# Mutating a minibinder against cysteine dioxygenase

The target is cysteine dioxygenase from a Myxococcales bacterium.

Target sequence: MVVGRSDTFHDRQILAQPWADFCAVLDQQDMAWSKRFAAIRKRMDAIDLDTLPNELQCPVVACYRRTVVGALHTPTEPGFEGVLAHWRIGCITPVHGHPPVVMYAALSGKYRMVMYRLTDDGVEATGETVMEAGDHLFHVGEGERYDHFIHSVECLEEGWTLNLYSDDARKGLVFRG

Starting binder: KINYFEGISLDNLYLFIKKDGVYIFFDGKLYKIEKEELKHLKSVLDIAKFFLKNKDKIKEVKQ

In silico complex, binder last:
């Protein structure tokens, strides 16, 4: 059972330089989101997995462990955060939404991602894809809502993901499928 | 109408960049843009514009 196992840890040292680089990109407020994503993706790809410490790995099978590695608060981009996650095989997240902007990297591992849409009675699965090491996801949704990009993620192969969100990801609404 | 992404709404469009190409999840359907098509597309915006203009000709992949 992995429900309720995503306690949040914080470590501002582990990815300090990548995070500073992300912030520099995000602070370029006249840069289109597509260009910001390209710059951020390049920097995510440069992360050396050998620098990620064992103590940030998830200690429980079929669970994941999230670590906030940075937060950005500017007058125009409040609440942008970076989350490093370590996943064990068999972890399945709740069906959930997100803040408007999501930039996701599968640094290692393999993940089945099932997408959902809202219905009158809840949510309905609309399709799936598998993300592997080196794969990226980008989404920008309209409006200050937390039901953007509704999905569930299953870890098929142990690894790390790095996720950047335009707000605290835990504000994402949780659904029943 | 809202233009959050260089004049194109991406609210129903999820972009996955993978080793073998770009996958676009749009309005409940999954599409693949092959690497051959990507050789002429210089940015994420170009990819999104190409997809939206040509989606009727782009092969839906089986989910």
């Amino acid at each position: 059972m992995v429900v309720g196992r995503s306690d949040t840890f914080h470590d501002r040292q582990i990815l300090a330089q990548p995070w500073a680089d992300f912030c520099a990109v995000l602070d370029q407020q006249d840069m289109a989101w597509s260009k910001r994503f390209a710059a951020i993706r390049k920097r995510m790809d440069a992360i050396d997995l050998d620098t990620l410490p064992n103590e940030l790995q998830c200690p429980v099978v079929a669970c994941y462990r999230r670590t906030v590695v940075g937060a950005l608060h500017t007058p125009t981009e409040p609440g942008f955060e970076g989350v490093l996650a370590h996943w064990r095989i068999g972890c399945i997240t709740p069906v959930h939404g997100h803040p408007p902007v999501v930039m996701y990297a599968a640094l290692s591992g393999k993940y089945r991602m099932v997408m959902y849409r809202l219905t009158d009675d809840g949510v309905e699965a609309t399709g799936e894809t598998v993300m592997e090491a080196g794969d990226h996801l980008f989404h920008v949704g309209e409006g200050e809502r937390y039901d953007h990009f509704i999905h569930s993620v299953e870890c098929l192969e142990e690894g790390w993901t790095l996720n950047l969100y335009s707000d605290d990801a835990r504000k994402g609404l949780v659904f029943r499928g | 109408k809202i233009n959050y992404f260089e004049g194109i709404s991406l609210d129903n469009l999820y972009l996955f960049i993978k080793k073998d190409g770009v996958y676009i999840f749009f309005d409940g359907k999954l599409y693949k843009i092959e690497k051959e098509e990507l050789k002429h597309l210089k940015s994420v915006l170009d990819i999104a514009k190409f997809f939206l203009k040509n989606k009727d000709k782009i092969k839906e992949v089986k989910q």

Every structure and binding effect described here is computed rather than measured.

## Step 1: Y14H+K18H

On the binder's first strand, Y14 rests against target H139 and F149, while K18 forms a salt bridge with target D135 and hydrogen-bonds to the backbone of target V130. Can histidine do both jobs?

Prediction: The pair is strongly disfavored by the calculation, and no reliable pose emerges. Histidine probably lacks both tyrosine's surface and lysine's reach. The starting design remains the incumbent, the best so far and the base for the next mutations.

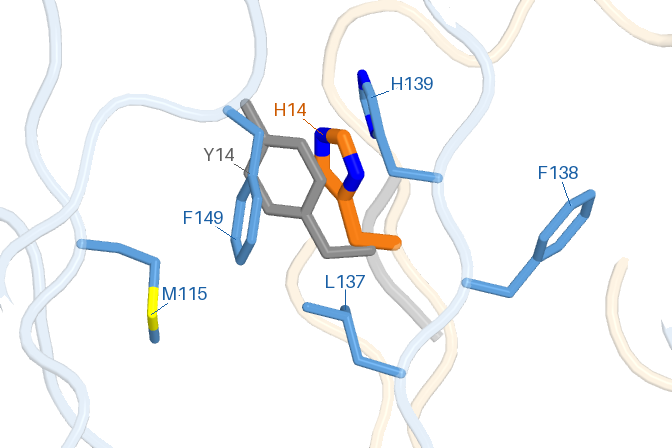
Y14H overlaid on the incumbent's pose near target H139 and F149, with the old side chain gray, the new one orange and target residues blue. In every panel, a dashed line is a polar contact in that particular model; a bond that most other predictions lack is treated as absent in the text.

## Step 2: K18N+V44L

Binder V44, on the second helix, touches target F37. What happens if it grows while K18, the partner of target D135, shrinks?

Prediction: This is expected to reduce affinity sharply, and the binder's placement becomes uncertain. Asparagine may fall short of lysine's partners, or leucine may crowd the helix contact.

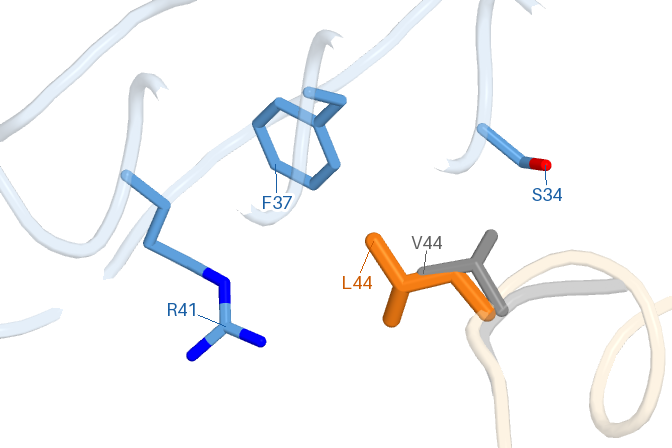
V44L overlaid on the incumbent's pose, with target S34, F37 and R41.

## Step 3: Y4F+F5L

In the binder's opening loop, Y4 grazes target W33, V140 and G141, and F5 lies against target W33, S34 and F138. How much do the hydroxyl of one and the ring of the other matter?

Prediction: The variant is about level by the score, so the incumbent stays. F4 meets target E142, L5 has no lasting contact, and binder Q63 gains a hydrogen bond to the backbone of target E128. Either the F5 ring is dispensable or these gains offset its loss.

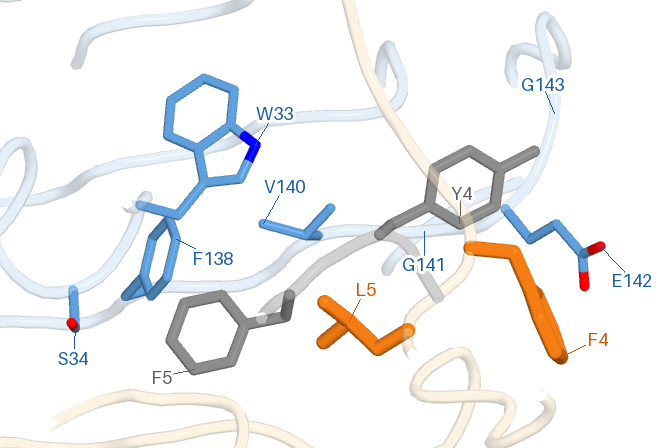
Y4F+F5L with target W33, S34, F138 and E142.

## Step 4: E6I+D11Y

Binder E6 touches target A32. In the same loop, D11 sits against target G141 and E142, hydrogen-bonding to the latter's backbone despite their like charges. Would uncharged side chains suit this loop?

Prediction: The result is far inferior by the score and has no dependable pose. Any relief of repulsion may be outweighed by losing aspartate's compact fit.

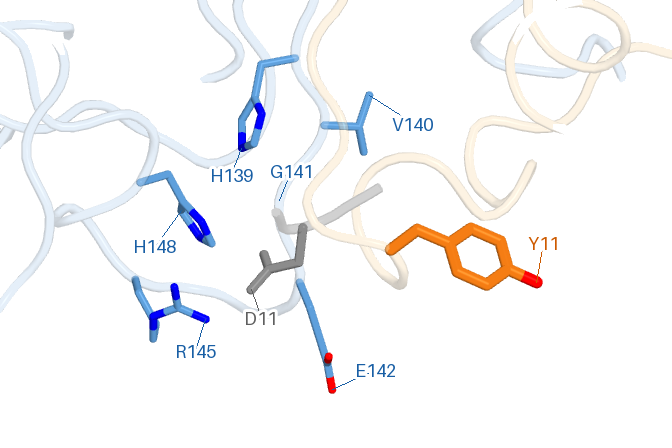
D11Y overlaid on the incumbent's pose, with target G141, E142 and R145.

## Step 5: E6N+L13E

Binder L13, on the first strand, only brushes target H139. Can it take a charge while E6, beside target A32, gives one up?

Prediction: The calculation heavily disfavors the exchange and cannot place the binder with confidence. The sparse original contacts do not explain this, though leucine may support the binder's own fold.

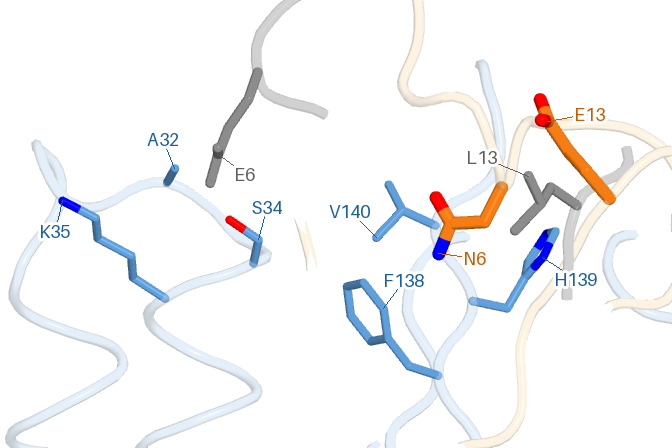
E6N+L13E overlaid on the incumbent's pose, with target A32, S34 and H139.

## Step 6: Y14H+I17D

Binder I17 pairs its backbone with target H136 and leans on target F37 and R41, while Y14 covers target H139 and F149. How does a more polar strand fare?

Prediction: It is expected to reduce affinity greatly, with no clear binding mode. Aspartate is a poor strand former and is costly to bury, which may compound the loss of tyrosine's packing.

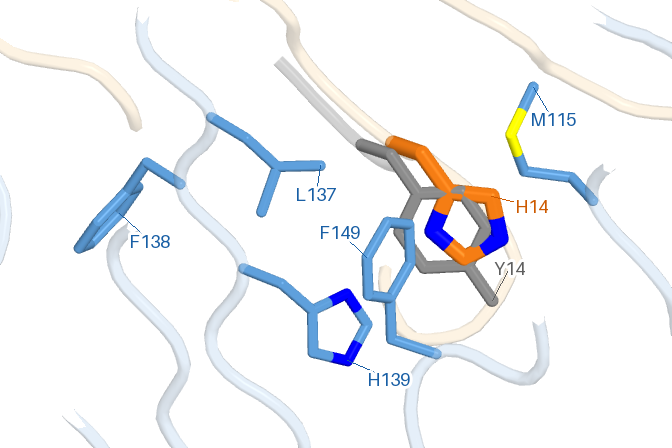
Y14H with target M115, H139 and F149.

## Step 7: F5L+F25L

On the binder's second strand, F25 lies over target M115, T126 and G127. Can leucine replace both this ring and F5, the neighbor of target W33, S34 and F138?

Prediction: The variant is much inferior by the score, and its pose is unresolved. Since F5L is tolerated alongside Y4F, suspicion falls on F25L: a flat ring may cover the surface at a glycine better than a branched chain.

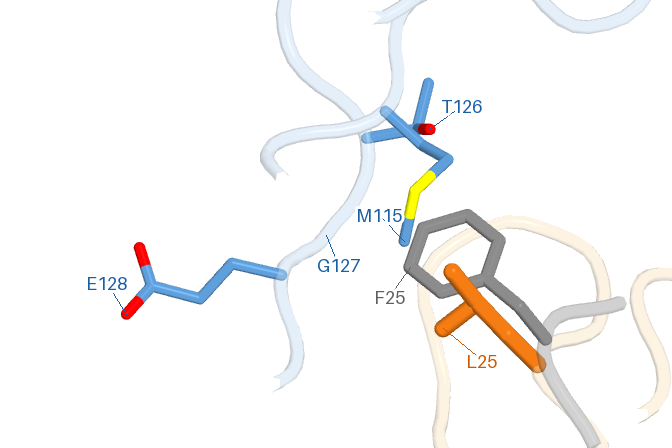
F25L with target M115, T126 and G127.

## Step 8: L10K+K18Y

Binder loop residue L10 skims target H139 and V140, and K18 engages target V130 and D135. What if the loop gains a lysine and the strand trades one for tyrosine?

Prediction: The combination is strongly disfavored by the calculation, leaving no trustworthy pose. A rigid ring may fit poorly where flexible lysine reaches polar partners, although L10K could also be responsible.

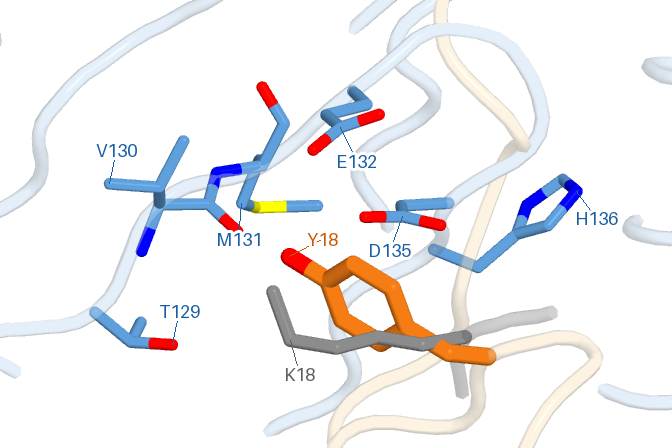
K18Y overlaid on the incumbent's pose, with target T129, V130 and D135.

## Step 9: D11S+K18V

Binder D11 and K18 hydrogen-bond to the target backbone at E142 and V130, respectively. Will smaller side chains serve?

Prediction: These mutations are expected to reduce affinity severely, and no convincing complex forms. Valine's side chain cannot hydrogen-bond, and serine may be too short to stand in for aspartate.

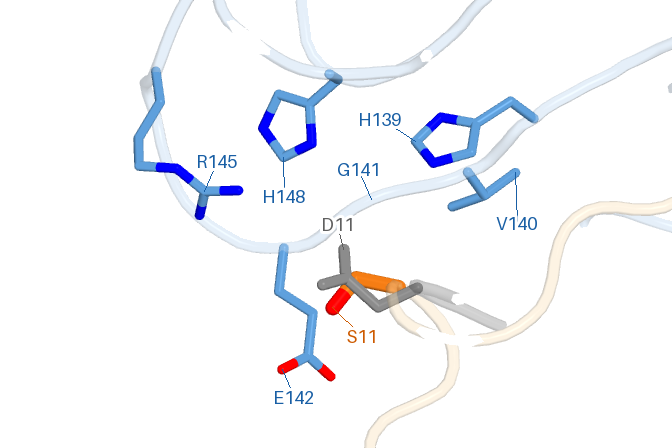
D11S with target G141, E142 and R145.

## Step 10: I17H+F25Q

Binder I17 contacts target F37 and R41, and F25 contacts target M115, T126 and G127. Do these patches accept polar partners?

Prediction: By the score the design is far inferior, with no settled pose. Losing hydrophobic surface from both strands is a plausible cause, though the two effects cannot be separated.

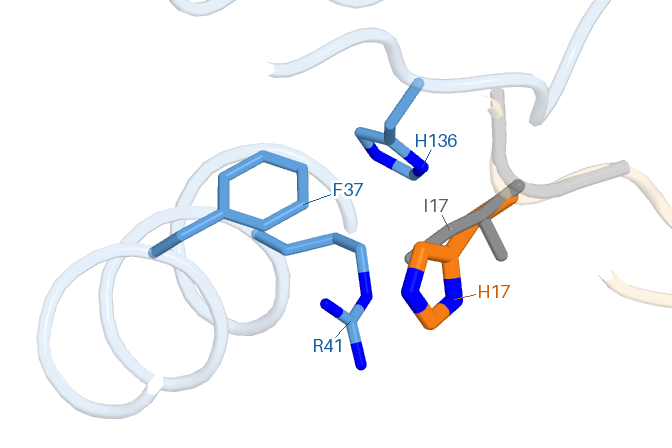
I17H with target F37, R41 and H136.

## Step 11: E6W+D11H

Binder E6 borders target A32, and D11 borders target G141 and E142. What comes of putting a ring at each position?

Prediction: The calculation disfavors the pair and leaves the pose in doubt. As with tyrosine and serine, histidine may fail to reproduce aspartate's fit at position 11, but each comes with a second mutation.

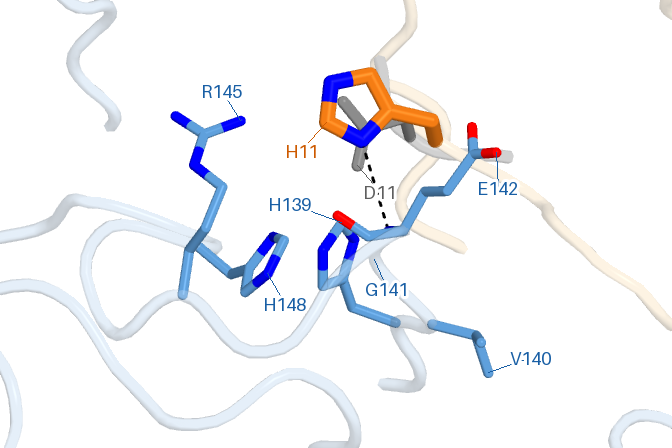
D11H with target G141, E142 and R145.

## Step 12: Y4R+E6D

Binder Y4 makes only glancing contact with target W33, V140 and G141. What does a positive charge do here, together with a shorter acid replacing E6 beside target A32?

Prediction: Affinity is expected to stay about the same, and neither mutation is kept. R4 makes a backbone hydrogen bond with target W33, D6 still touches target A32, and binder Q63 bonds to the backbone of target E128. These loop positions appear to allow some variation.

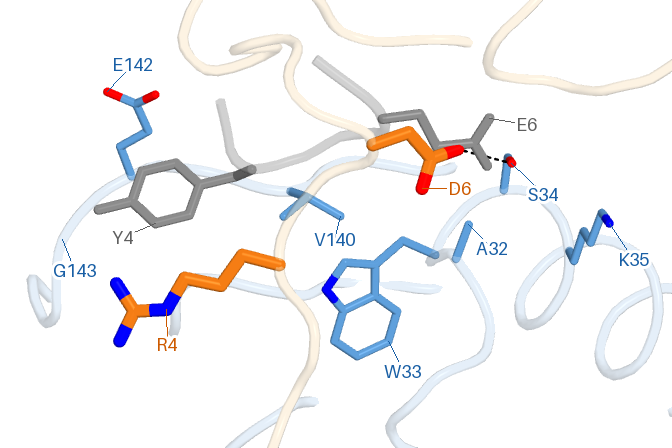
Y4R+E6D with target A32, W33 and E142.

## Step 13: F5L+K18Y

Binder F5 sits against target W33, S34 and F138, while K18 reaches target V130 and D135. Can the binder give up a ring at one site and add one at the other?

Prediction: The outcome is far inferior by the score, without a credible pose. Given step 3, K18Y is the likelier cause, in keeping with the other replacements of this lysine.

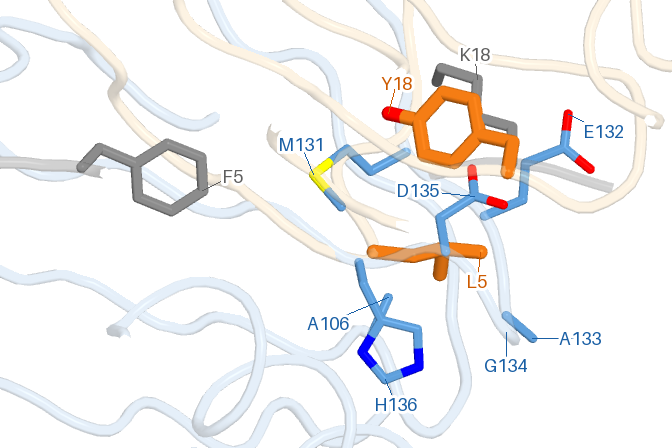
F5L+K18Y overlaid on the incumbent's pose, with target M131, D135 and H136.

## Step 14: Y4R+L15M

Binder L15, on the first strand, pairs backbone to backbone with target F138. What follows if it becomes methionine while Y4, loosely touching target W33, V140 and G141, becomes arginine?

Prediction: The pair is strongly favored by the calculation and becomes the incumbent. M15 keeps the backbone bond, and R4 has no persistent contact. Binder S9 now hydrogen-bonds to target E142, and binder E6 and Q63 to the target backbone at S34 and E128. Binder K18 loses its salt bridge, so that interaction seems dispensable.

Because Y4R+E6D changes little, L15M is the likelier contributor, though it is not tested alone. Flexible, unbranched methionine may let the strand settle more comfortably.

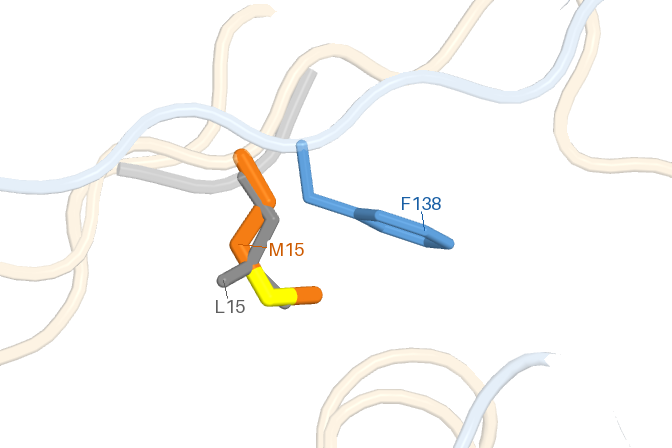
L15M with target F138.

## Step 15: N3D+G28A

Two binder loop residues lie at the fringe, N3 near target V140 and E142, and G28 near target R117 and T126. Do small changes register here?

Prediction: They are expected to reduce affinity substantially. D3 hydrogen-bonds to target S34 and A28 touches target T126, but binder E6 loses target A32 and S34. The added acid may rearrange the opening loop, or alanine may strain a turn suited to glycine.

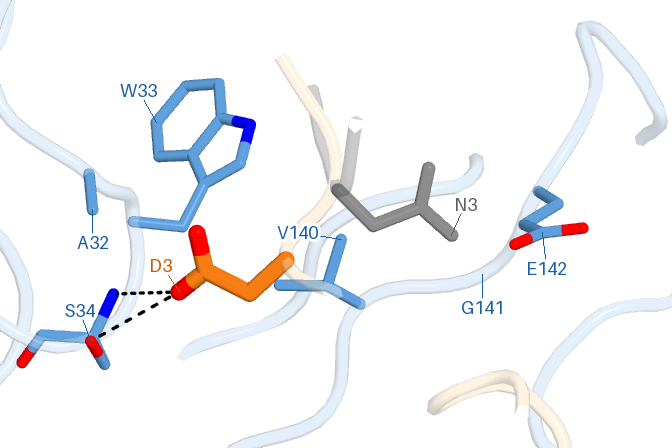
N3D with target S34, V140 and E142.

## Step 16: L13H+D27W

In the incumbent, L13 makes a backbone hydrogen bond with target H139, and loop residue D27 hardly reaches target R117. How are aromatic side chains received?

Prediction: They are heavily disfavored by the calculation, and the binder finds no definite position. Like glutamate, histidine may be too polar for position 13, and tryptophan may disturb the loop.

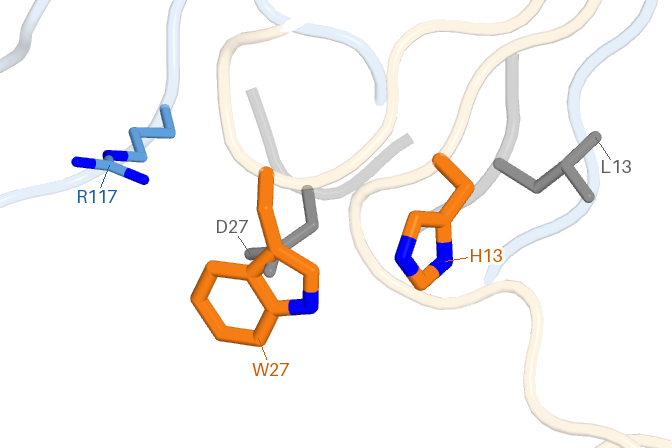
L13H+D27W with target R117.

## Step 17: N3G+V44D

Binder V44 now rests on target S34, F37 and F138, while N3 lightly meets target V140 and E142. What is the effect of an acid on the helix and a glycine in the loop?

Prediction: The pair is expected to enhance affinity and is carried forward. D44 hydrogen-bonds to target H136 and lies against it and target F138, while G3 stays peripheral. Binder R4, M15 and I17 gain packing with target E142, F138 and H136, respectively. Binder E6 loses its contacts, and D11 leaves target G141.

Aspartate plausibly supplies a polar partner for the histidine, and glycine may free the loop, but neither earns the credit alone.

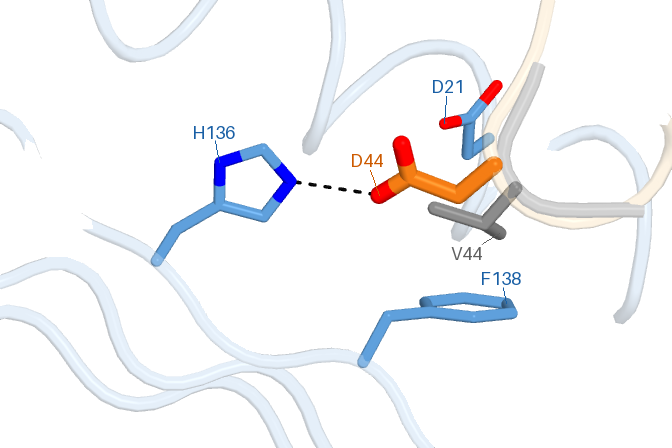
V44D with target D21, H136 and F138, the previous binder overlaid on the new pose.

## Step 18: S9K+I17Q

Binder loop residue S9 hydrogen-bonds to target E142, and I17 both pairs with and presses against target H136. Would longer polar side chains suit these partners?

Prediction: The variant is inferior by the score. K9 scarcely reaches target E142, and Q17 keeps only the backbone bond. Binder D44 loses its hydrogen bond to target H136, and D11 a salt bridge to target R145, while binder I2 and F5 find new contacts. The mutations seem to unsettle neighboring interactions without forming a useful charge pair.

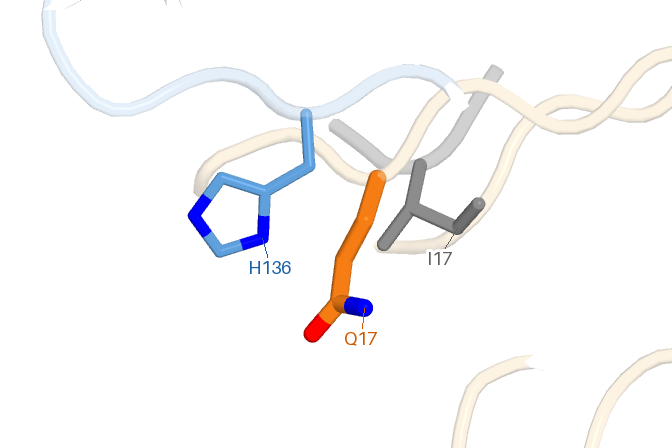
I17Q with target H136.

## Step 19: L10V+Q63W

Binder L10 nestles against target V140, and the terminal Q63 skirts target T126, G127 and E128. What results from trimming one and enlarging the other?

Prediction: The calculation strongly disfavors this design. W63 hydrogen-bonds to the backbone of target T126 and covers target G127 through T129. However, the pose shifts, separating binder I2 from target V140 and binder R4 from target E142. Contact at one end apparently comes at the other's expense.

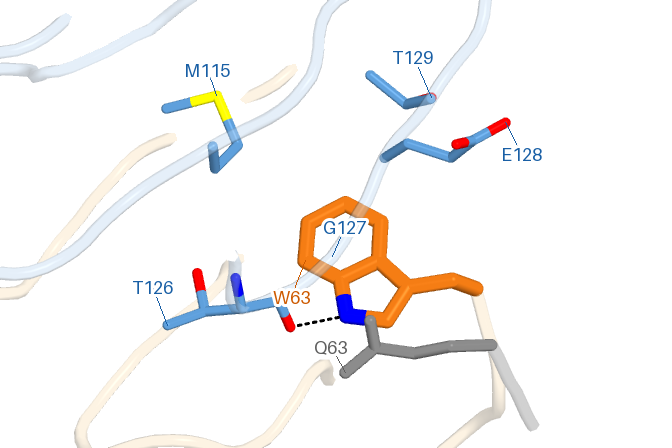
Q63W with target T126, G127, E128 and T129.

## What the target wants from a binder

The best design overall comes from step 17 and carries N3G+Y4R+L15M+V44D. It is far superior to the start by the score, and its interface is predicted with confidence.

Final binder: KIGRFEGISLDNLYMFIKKDGVYIFFDGKLYKIEKEELKHLKSDLDIAKFFLKNKDKIKEVKQ

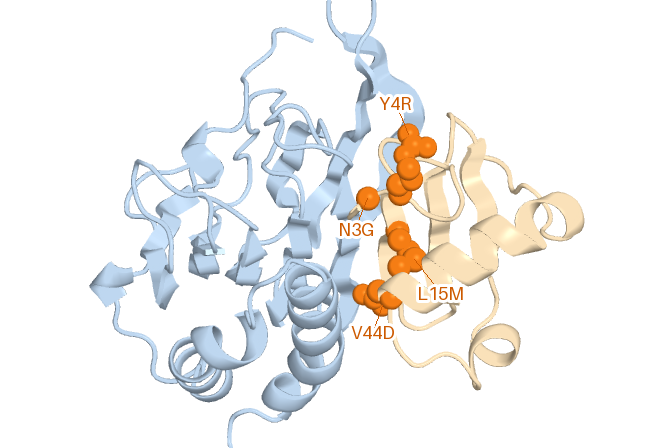
The final complex, with the target pale blue, the binder pale orange and the side chains of N3G+Y4R+L15M+V44D as orange spheres.

The predictions favor a binder strand that pairs with the target's, joining the backbones of binder M15 and I17 to target F138 and H136. They favor hydrophobic side chains at binder positions 13, 15 and 17. Aromatic Y14, F16 and F25 cover the patch around target M115, with F16, which is never mutated, also reaching target M113, M131, L137 and F149.

Around this core, the favored design has well-placed polar groups. Binder K18 hydrogen-bonds to target T129 and V130, and binder D44 to target H136. Binder R4 forms a salt bridge with target E142, which also hydrogen-bonds to binder S9 and D11, and D11 pairs with target R145. The binder's aliphatic I2 and L10 rest on target V140.

The predictions disfavor variants that replace binder K18 or D11, put polar residues at 13 or 17, or shrink L10, Y14 or F25. They also warn against adding peripheral contacts at the cost of existing ones. Since the mutations all come in pairs, each preference at a single position remains an inference.